The target is a Cryomorphaceae protein annotated as containing a putative YkoF thiamin/hydroxymethyl pyrimidine-binding domain.

Target sequence: MEITLEISMYPLREDYEVQILNFISKLENNPDFTLHVNALSTQIQGDQKVIMDAVNKAIAEVYKSGIKATFVMKVLPGGIDLAYEHNA

The starting minibinder, 93 residues long: SDELTLKVRIGDDEVEVKIKQPEDGLVIVEVEVPAEKFTQSDKYKIVYKVLKAVQDNFGDNQIVVIIFTLVDKNGNKFRHTDVIPLPPSSDSR

In silico complex, binder last:
Amino acid sequence: MEITLEISMYPLREDYEVQILNFISKLENNPDFTLHVNALSTQIQGDQKVIMDAVNKAIAEVYKSGIKATFVMKVLPGGIDLAYEHNA
Amino acid sequence: SDELTLKVRIGDDEVEVKIKQPEDGLVIVEVEVPAEKFTQSDKYKIVYKVLKAVQDNFGDNQIVVIIFTLVDKNGNKFRHTDVIPLPPSSDSR
């Protein structure tokens, strides 16, 4: 089933940005789904099983590294236009 | 009531973040940001400073609700709300 997943990582540590970028990098360049980033969140679109397996693995790697963080996820059935841009 | 105010620099701007705890376990945060200048890096900076202030002032086991109001150059406003369970503390602070 195609889904759109919004995911954000919130580490409570001074190097939060490095840790967030490391997490996103685990999901980048995956040919099986599309990833978009805007000011408000990171969105991933594709097959539900493929996305959730990749996200579960990435979260587990953060946990195993000893990093404490909250992950917030919102799941939308179906696809939305993630590439929409408005210049006005 | 238990209220805090933080000031956070966003590029050349400074934004005021208002933090209040209406009841134990719940923290409400409000911040207005300039829509045209606000980046994901700015968002994560505000969130980190908020979560740190919440931990330091109200302790663990808080649900933090952050209401971002994005204000454009014409004064139009739209809101983005995040609900963030405070992560467990890993240090002695």
């Amino acid at each position: 089933m195609e889904i759109t997943l919004e995911i954000s990582m919130y580490p409570l540590r001074e190097d939060y940005e490095v840790q967030i970028l490391n997490f996103i990098s685990k999901l980048e360049n995956n040919p099986d789904f599309t990833l978009h980033v805007n000011a408000l969140s990171t969105q991933i679109q594709g097959d539900q099983k493929v996305i959730m397996d990749a996200v579960n693995k990435a979260i587990a790697e953060v946990y195993k590294s000893g990093i404490k963080a909250t992950f917030v996820m919102k799941v939308l059935p179906g696809g939305i236009d993630l590439a929409y841009e408005h210049n006005a | 009531s238990d209220e805090l105010t933080l000031k956070v620099r966003i590029g050349d701007d400074e934004v005021e973040v208002k933090i209040k705890q209406p009841e134990d376990g719940l923290v409400i945060v409000e911040v207005e940001v300039p829509a045209e200048k606000f980046t994901q890096s700015d968002k994560y900076k505000i969130v980190y400073k908020v979560l740190k202030a919440v931990q330091d002032n109200f302790g663990d086991n808080q649900i933090v609700v952050i209401i971002f109001t994005l204000v454009d150059k014409n004064g139009n406003k739209f809101r983005h709300t995040d609900v963030i369970p405070l992560p467990p503390s890993s240090d002695s602070r």

The site spans target strands carrying E6, S8, Y10, T70, V72 and K74, bordered by loops bearing L12, R13, A39, L40 and K68 and by the helical residues Y16, E17 and I20. The binder meets it mainly with its first helix, its fifth strand and the loop that follows. All structures and effects described here come from computational prediction rather than measurement. Each design is compared with its parent, the best design so far.

## Design 1: position 86

What verdict would you give L to F at binder position 86?

Prediction: Unfavourable; modelled binding goes down. In this loop, leucine only grazes target L12 and T70. Phenylalanine settles against L12, but the neighbouring binder prolines, P85 and P87, lose packing on target T70, L12 and A69. The ring may displace the loop, at a cost that a new salt bridge from binder D82 to target K74 does not repay.

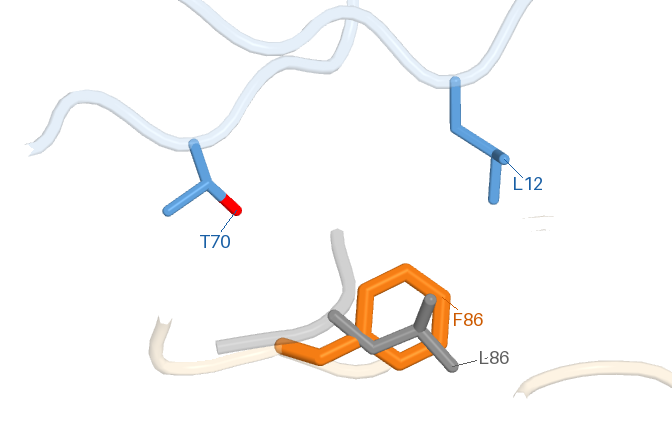
L to F at position 86, with the old side chain gray, the new one orange, and target L12 and T70 blue. These views use one predicted model apiece and draw its polar contacts as dashes; some don't hold up in repeat predictions, and the text doesn't count them.

## Design 2: position 80

How does H to Y at position 80 fare against the parent?

Prediction: It fares far better and becomes the parent. On the fifth strand, histidine rests against target L40. Tyrosine keeps that contact and also reaches target E6, packing against it and forming a hydrogen bond. Binder K43 gains a hydrogen bond to target S8 too. Tyrosine probably suits this spot because it offers a ring to the leucine and a hydroxyl to the carboxylate.

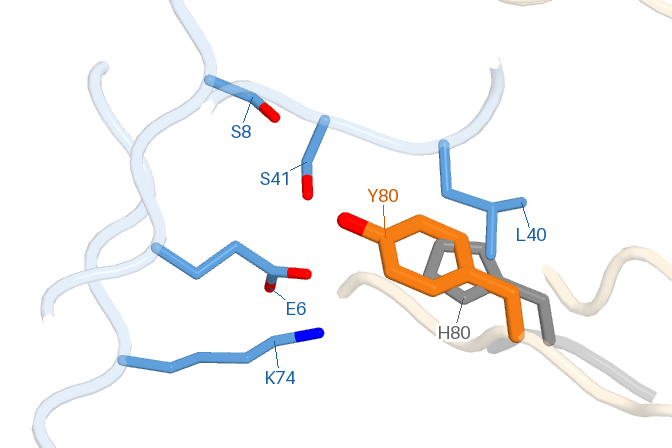
H to Y at position 80, with target E6, S8, L40, S41 and K74.

## Design 3: position 51

Does L to V at position 51 favour or disfavour binding?

Prediction: It strongly disfavours modelled binding. This helix leucine only brushes target Y10 and L12, and valine brushes L12 alone. Although contacts form around target L40, binder Y48 loses its packing on target L12 and binder Y80 its hydrogen bond to target E6. Valine is shorter and less suited to helices, so it may alter how the whole helix sits.

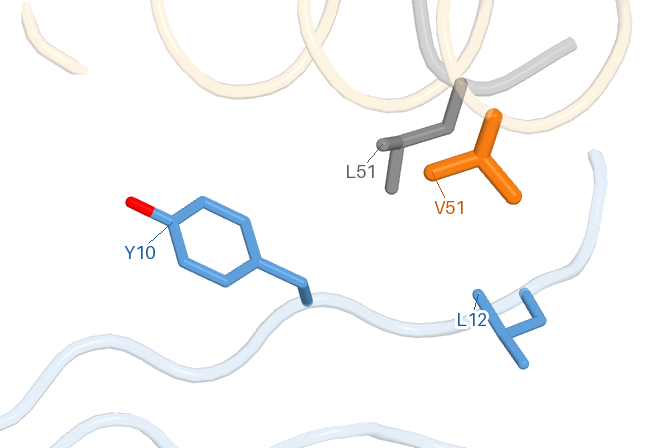
L to V at position 51, with target Y10 and L12.

## Design 4: positions 41 and 84

Say we introduce S to Q at position 41 and I to H at position 84. Gain, loss or no real change?

Prediction: A large loss. In the parent, binder S41 hydrogen-bonds to target E17, and binder I84 lies against target Y10 and T70. The variant cannot be placed reliably on the target, so its contacts are unknown. A polar histidine may spoil the hydrophobic packing, but either substitution could be responsible.

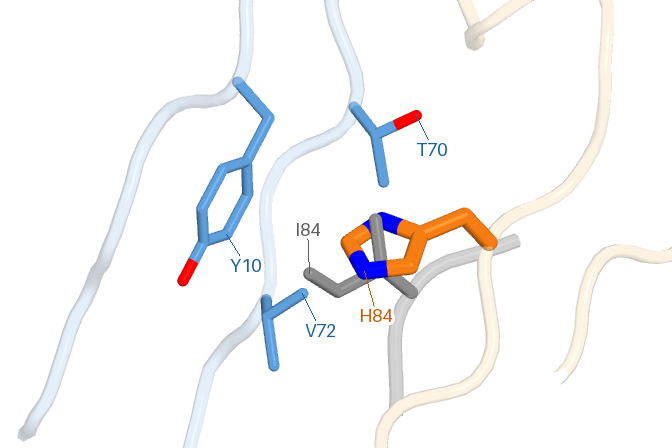
I to H at position 84, with target Y10, T70 and V72.

## Design 5: position 83

What is your verdict on V to T at position 83?

Prediction: Neutral; computed binding is flat, and the parent stays. Both side chains only skim target V72. Threonine resembles valine in shape and also suits a strand, which may explain why the added hydroxyl matters so little.

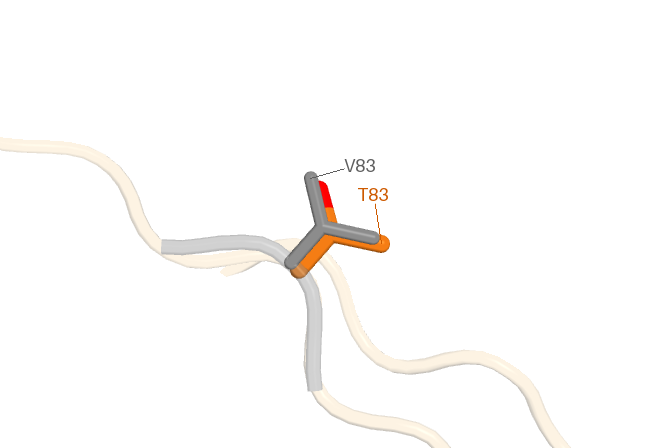
V to T at position 83, with no target residue near enough to draw.

## Design 6: positions 39 and 84

How does a design with T to V at position 39 and I to Y at position 84 fare?

Prediction: It fares far worse. No dependable arrangement of the complex emerges. In the parent, binder T39 hardly meets target A39, whereas binder I84 fits against target Y10 and T70. Both designs that replace I84 with a ring lose heavily, suggesting a need for a compact hydrophobic side chain, though neither isolates that change.

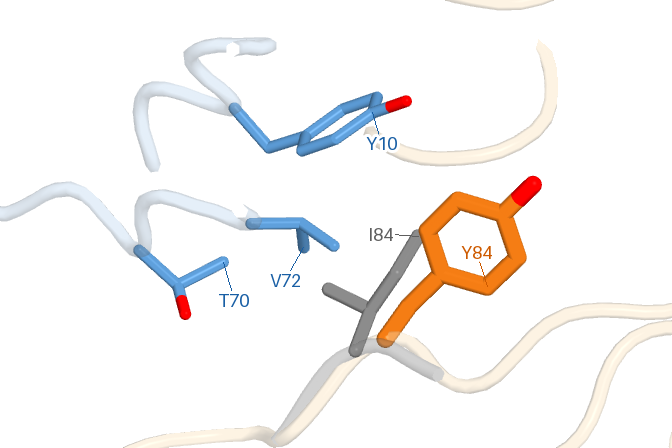
I to Y at position 84, with target Y10, T70 and V72.

## Design 7: positions 44 and 82

Do Y to F at position 44 and D to E at position 82 together favour or disfavour binding?

Prediction: They disfavour modelled binding. On the helix, phenylalanine keeps tyrosine's contacts with target Y16 and I20 but loses Y10. On the strand, glutamate preserves aspartate's hydrogen bond to target Y10 and salt bridge to K74. Elsewhere, binder K43 and Y80 lose their hydrogen bonds to target S8 and E6. Even conservative substitutions seem able to disturb this polar network, although their shares cannot be separated here.

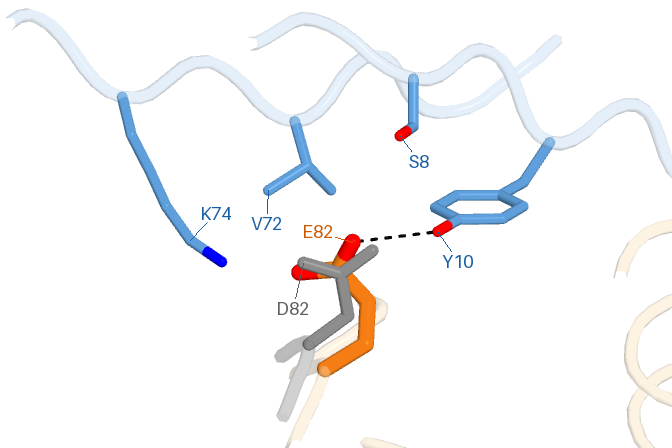
D to E at position 82, with target S8, Y10, V72 and K74.

## Design 8: positions 78 and 80

Suppose we make F to Y at position 78 and Y to D at position 80. Gain, loss or no real change?

Prediction: A large loss. Position 78 gives up its packing on target L40 and merely grazes target H86. Aspartate at 80 still touches target L40 but no longer engages E6, and binder K43 loses its hydrogen bonds to target S8 and Y10. Repulsion between the aspartate and E6 is plausible, but both substitutions may contribute.

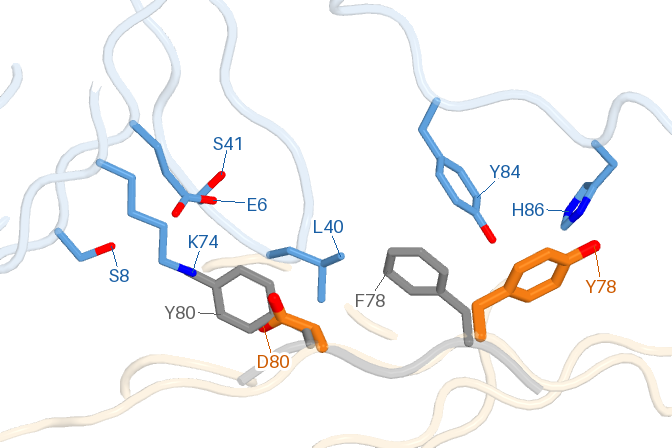
Y to D at position 80 and F to Y at position 78, with target residues including E6, S8, L40 and H86.

## Design 9: position 90

How would you judge S to D at position 90?

Prediction: Neutral; expected binding is flat, and the parent is unchanged. Serine in the binder's last loop just brushes target L12, while aspartate leans on target K68. No salt bridge forms, and a single contact at the rim may be worth little.

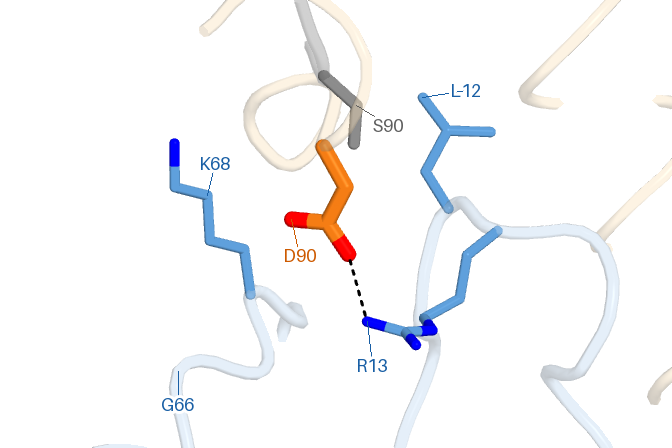
S to D at position 90, with target L12, R13, G66 and K68.

## Design 10: positions 40 and 90

How does Q to L at position 40, together with S to D at position 90, compare with the parent?

Prediction: It fares better, and both substitutions carry forward. Glutamine hydrogen-bonds to the backbone of target N38 and S41. Leucine gives up those bonds, nestles against target A39, L40 and S41, and makes a backbone hydrogen bond with A39. Binder D90 now forms a salt bridge with target R13 and a hydrogen bond to the backbone of K68. Since D90 alone is neutral, the gain probably comes from the leucine's hydrophobic packing or from the combination.

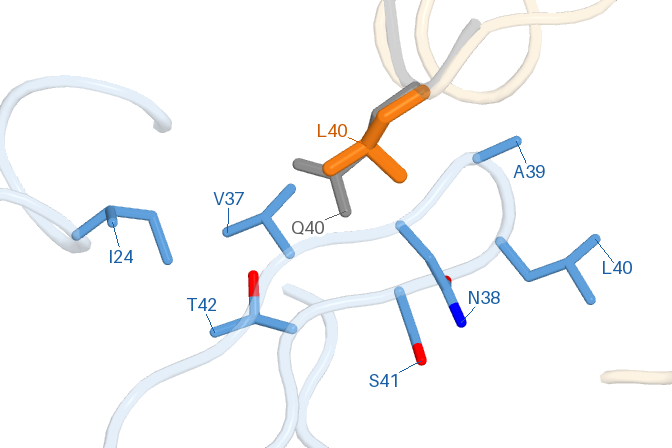
Q to L at position 40, with target residues including N38, A39, L40 and S41.

## Design 11: positions 70 and 92

Is binding favoured or disfavoured by L to W at position 70 with S to E at position 92?

Prediction: Neither; modelled binding holds level, and the parent stays. Tryptophan on the fourth strand covers target L40, as leucine does. Position 92 goes from no lasting contact to a glancing one with target L12. The extra bulk and charge apparently find little new to engage.

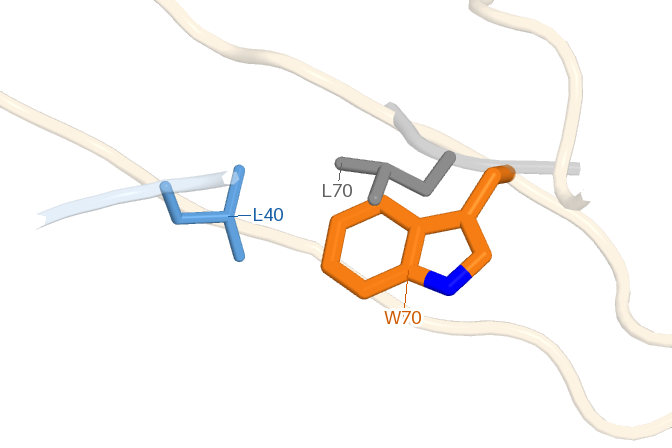
L to W at position 70, with target L40.

## Design 12: positions 87 and 90

Say we introduce P to F at position 87 and D to Y at position 90. Gain, loss or no real change?

Prediction: Loss. Proline sits against target L12 and A69, whereas phenylalanine finds no stable partner. Tyrosine at 90 takes over that surface and hydrogen-bonds to target T70, but the salt bridge to target R13 and the bond to the K68 backbone disappear. The loop seems to rearrange, perhaps missing proline's rigidity, aspartate's charge or both.

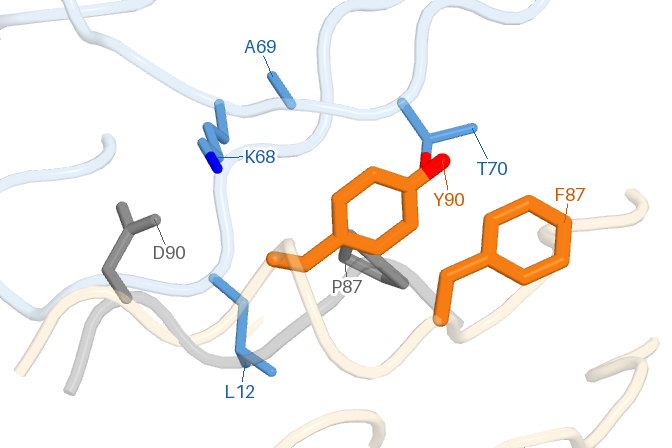
D to Y at position 90 and P to F at position 87, with the old binder laid onto the new pose beside target L12, K68, A69 and T70.

## Design 13: position 82

What verdict would you give D to I at position 82?

Prediction: Unfavourable; computed binding goes down. Aspartate lies near the like charge of target E6, but it hydrogen-bonds to target Y10 and pairs with K74. Isoleucine retains only the packing on Y10. Those polar bonds appear to be worth more than relief from the repulsion.

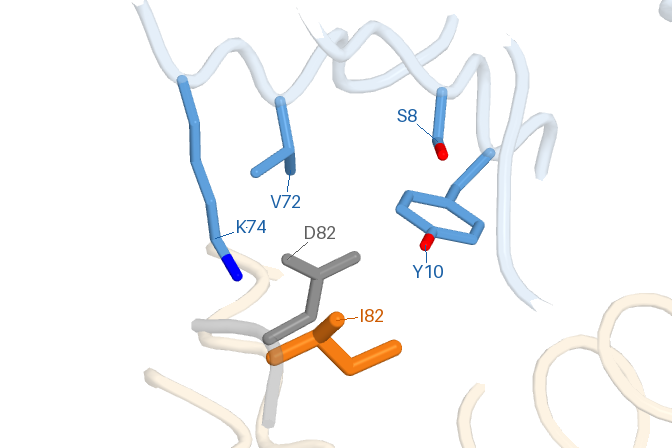
D to I at position 82, with target S8, Y10, V72 and K74.

## Design 14: positions 22 and 66

How does the binder fare with P to V at position 22 and I to V at position 66?

Prediction: It fares better and becomes the parent. Neither position, on the second and fourth strands respectively, has a lasting target contact before or after, so the contacts do not explain the gain. Valine suits strands and might help the binder's own fold, but that is conjecture, and neither substitution is tested alone.

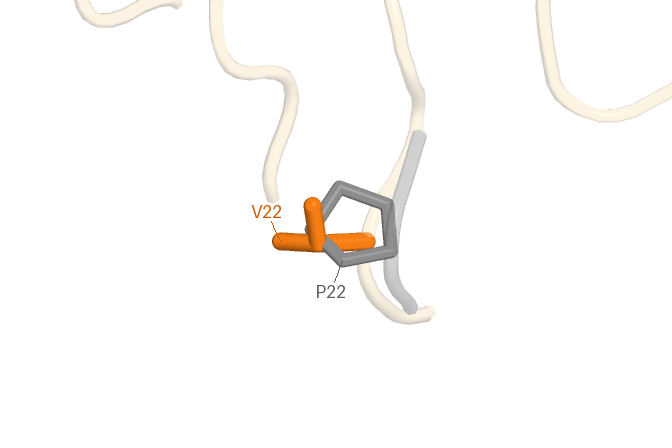
P to V at position 22, with no target residue near enough to draw.

## Design 15: positions 40 and 85

Do L to N at position 40 and P to T at position 85 favour or disfavour binding?

Prediction: They disfavour modelled binding. Asparagine adds hydrogen bonds to the backbone of target N38 and A39 and touches V37, but loses leucine's packing on target L40 and S41. Threonine keeps proline's backbone bond to target T70. This fits a preference for hydrophobic packing at position 40, though losing the rigid proline may also matter.

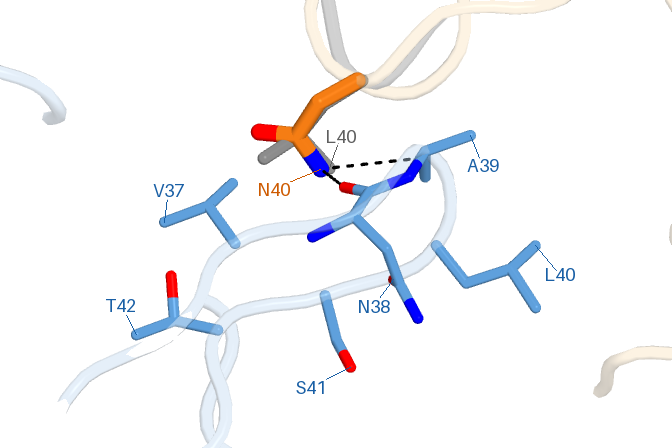
L to N at position 40, with target V37 through T42.

## Design 16: position 72

Suppose we make D to S at position 72. Gain, loss or no real change?

Prediction: No real change, so the parent stays. Neither residue at this fourth-strand position holds a contact with the target, which probably makes the charge dispensable.

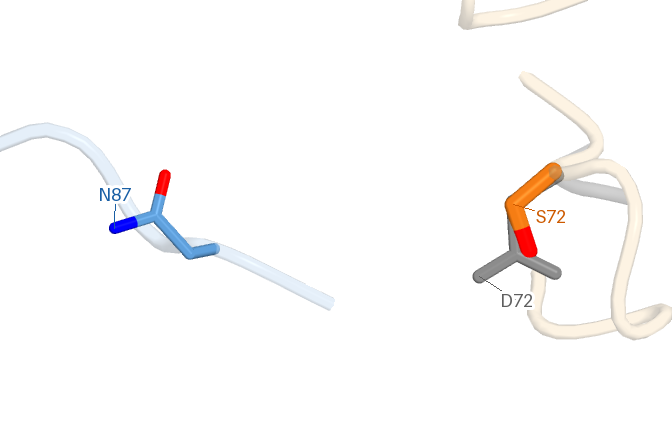
D to S at position 72, with target N87.

## Design 17: position 89

What is your verdict on S to G at position 89?

Prediction: Neutral; expected binding is flat, and serine is retained. Both residues make only passing contact with target L12, so this loop side chain seems to contribute little.

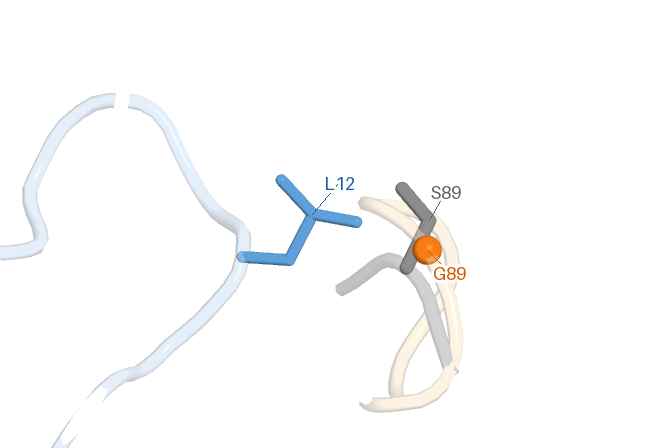
S to G at position 89, with target L12.

## Design 18: position 45

How does K to M at position 45 fare against the parent?

Prediction: It fares about equally and is not kept. From the helix, lysine and methionine alike only graze target Y16. A more hydrophobic side chain presumably gains little without closer packing.

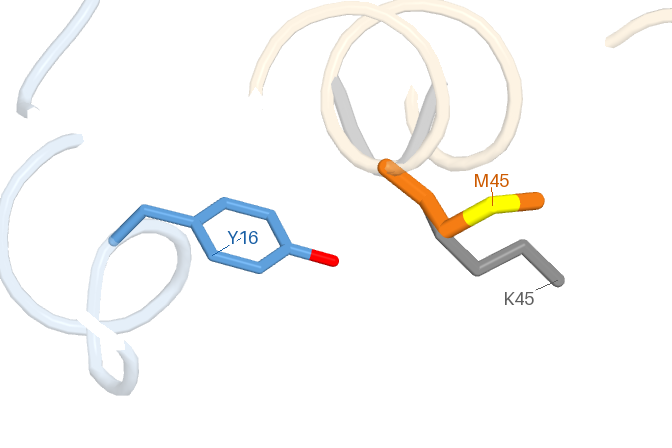
K to M at position 45, with target Y16.

## What the target wants

Design 14 is the best overall and is predicted to bind far better than the start. It carries H to Y at position 80, Q to L at position 40, S to D at position 90, P to V at position 22 and I to V at position 66.

Final sequence: SDELTLKVRIGDDEVEVKIKQVEDGLVIVEVEVPAEKFTLSDKYKIVYKVLKAVQDNFGDNQIVVVIFTLVDKNGNKFRYTDVIPLPPSDDSR

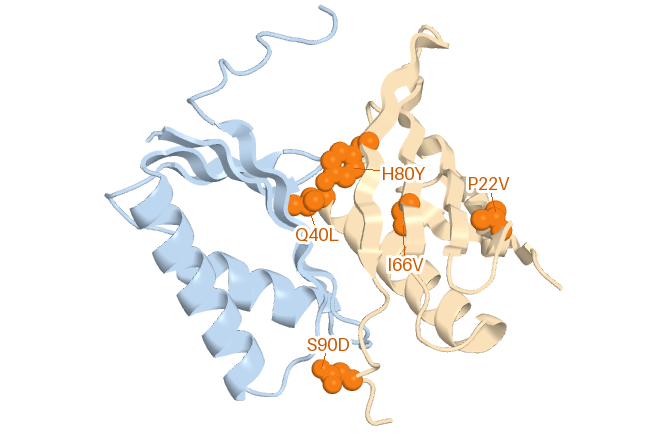
The final complex, with the target pale blue, the binder pale orange and the side chains that differ from the start as orange spheres.

Along the binder's fifth strand, the predictions most clearly favour tyrosine at 80, spanning target L40 and E6, and aspartate at 82, bonding to target Y10 and K74. Less directly, they support a compact hydrophobic residue at 84. Backbone hydrogen bonds from binder positions 81 and 85 tie this strand to target K74 and T70.

On the binder's helix, the favoured design places leucine at 40 against target A39, L40 and S41, serine at 41 by target E17, and lysine at 43 bonding to target S8 and Y10. Tyrosines at 44 and 48 cover the surface around target Y16, and leucine is preferred to valine at 51 despite its slight contact. In the last loop, proline at 87 meets target L12 and A69, while aspartate at 90 pairs with target R13.

The predictions argue against a bulky ring at 86 and against trading the polar bonds at 82 for hydrophobic contact. With less certainty, since the substitutions come in pairs, they also discourage an acid at 80 and aromatic rings at 84, 87 or 90.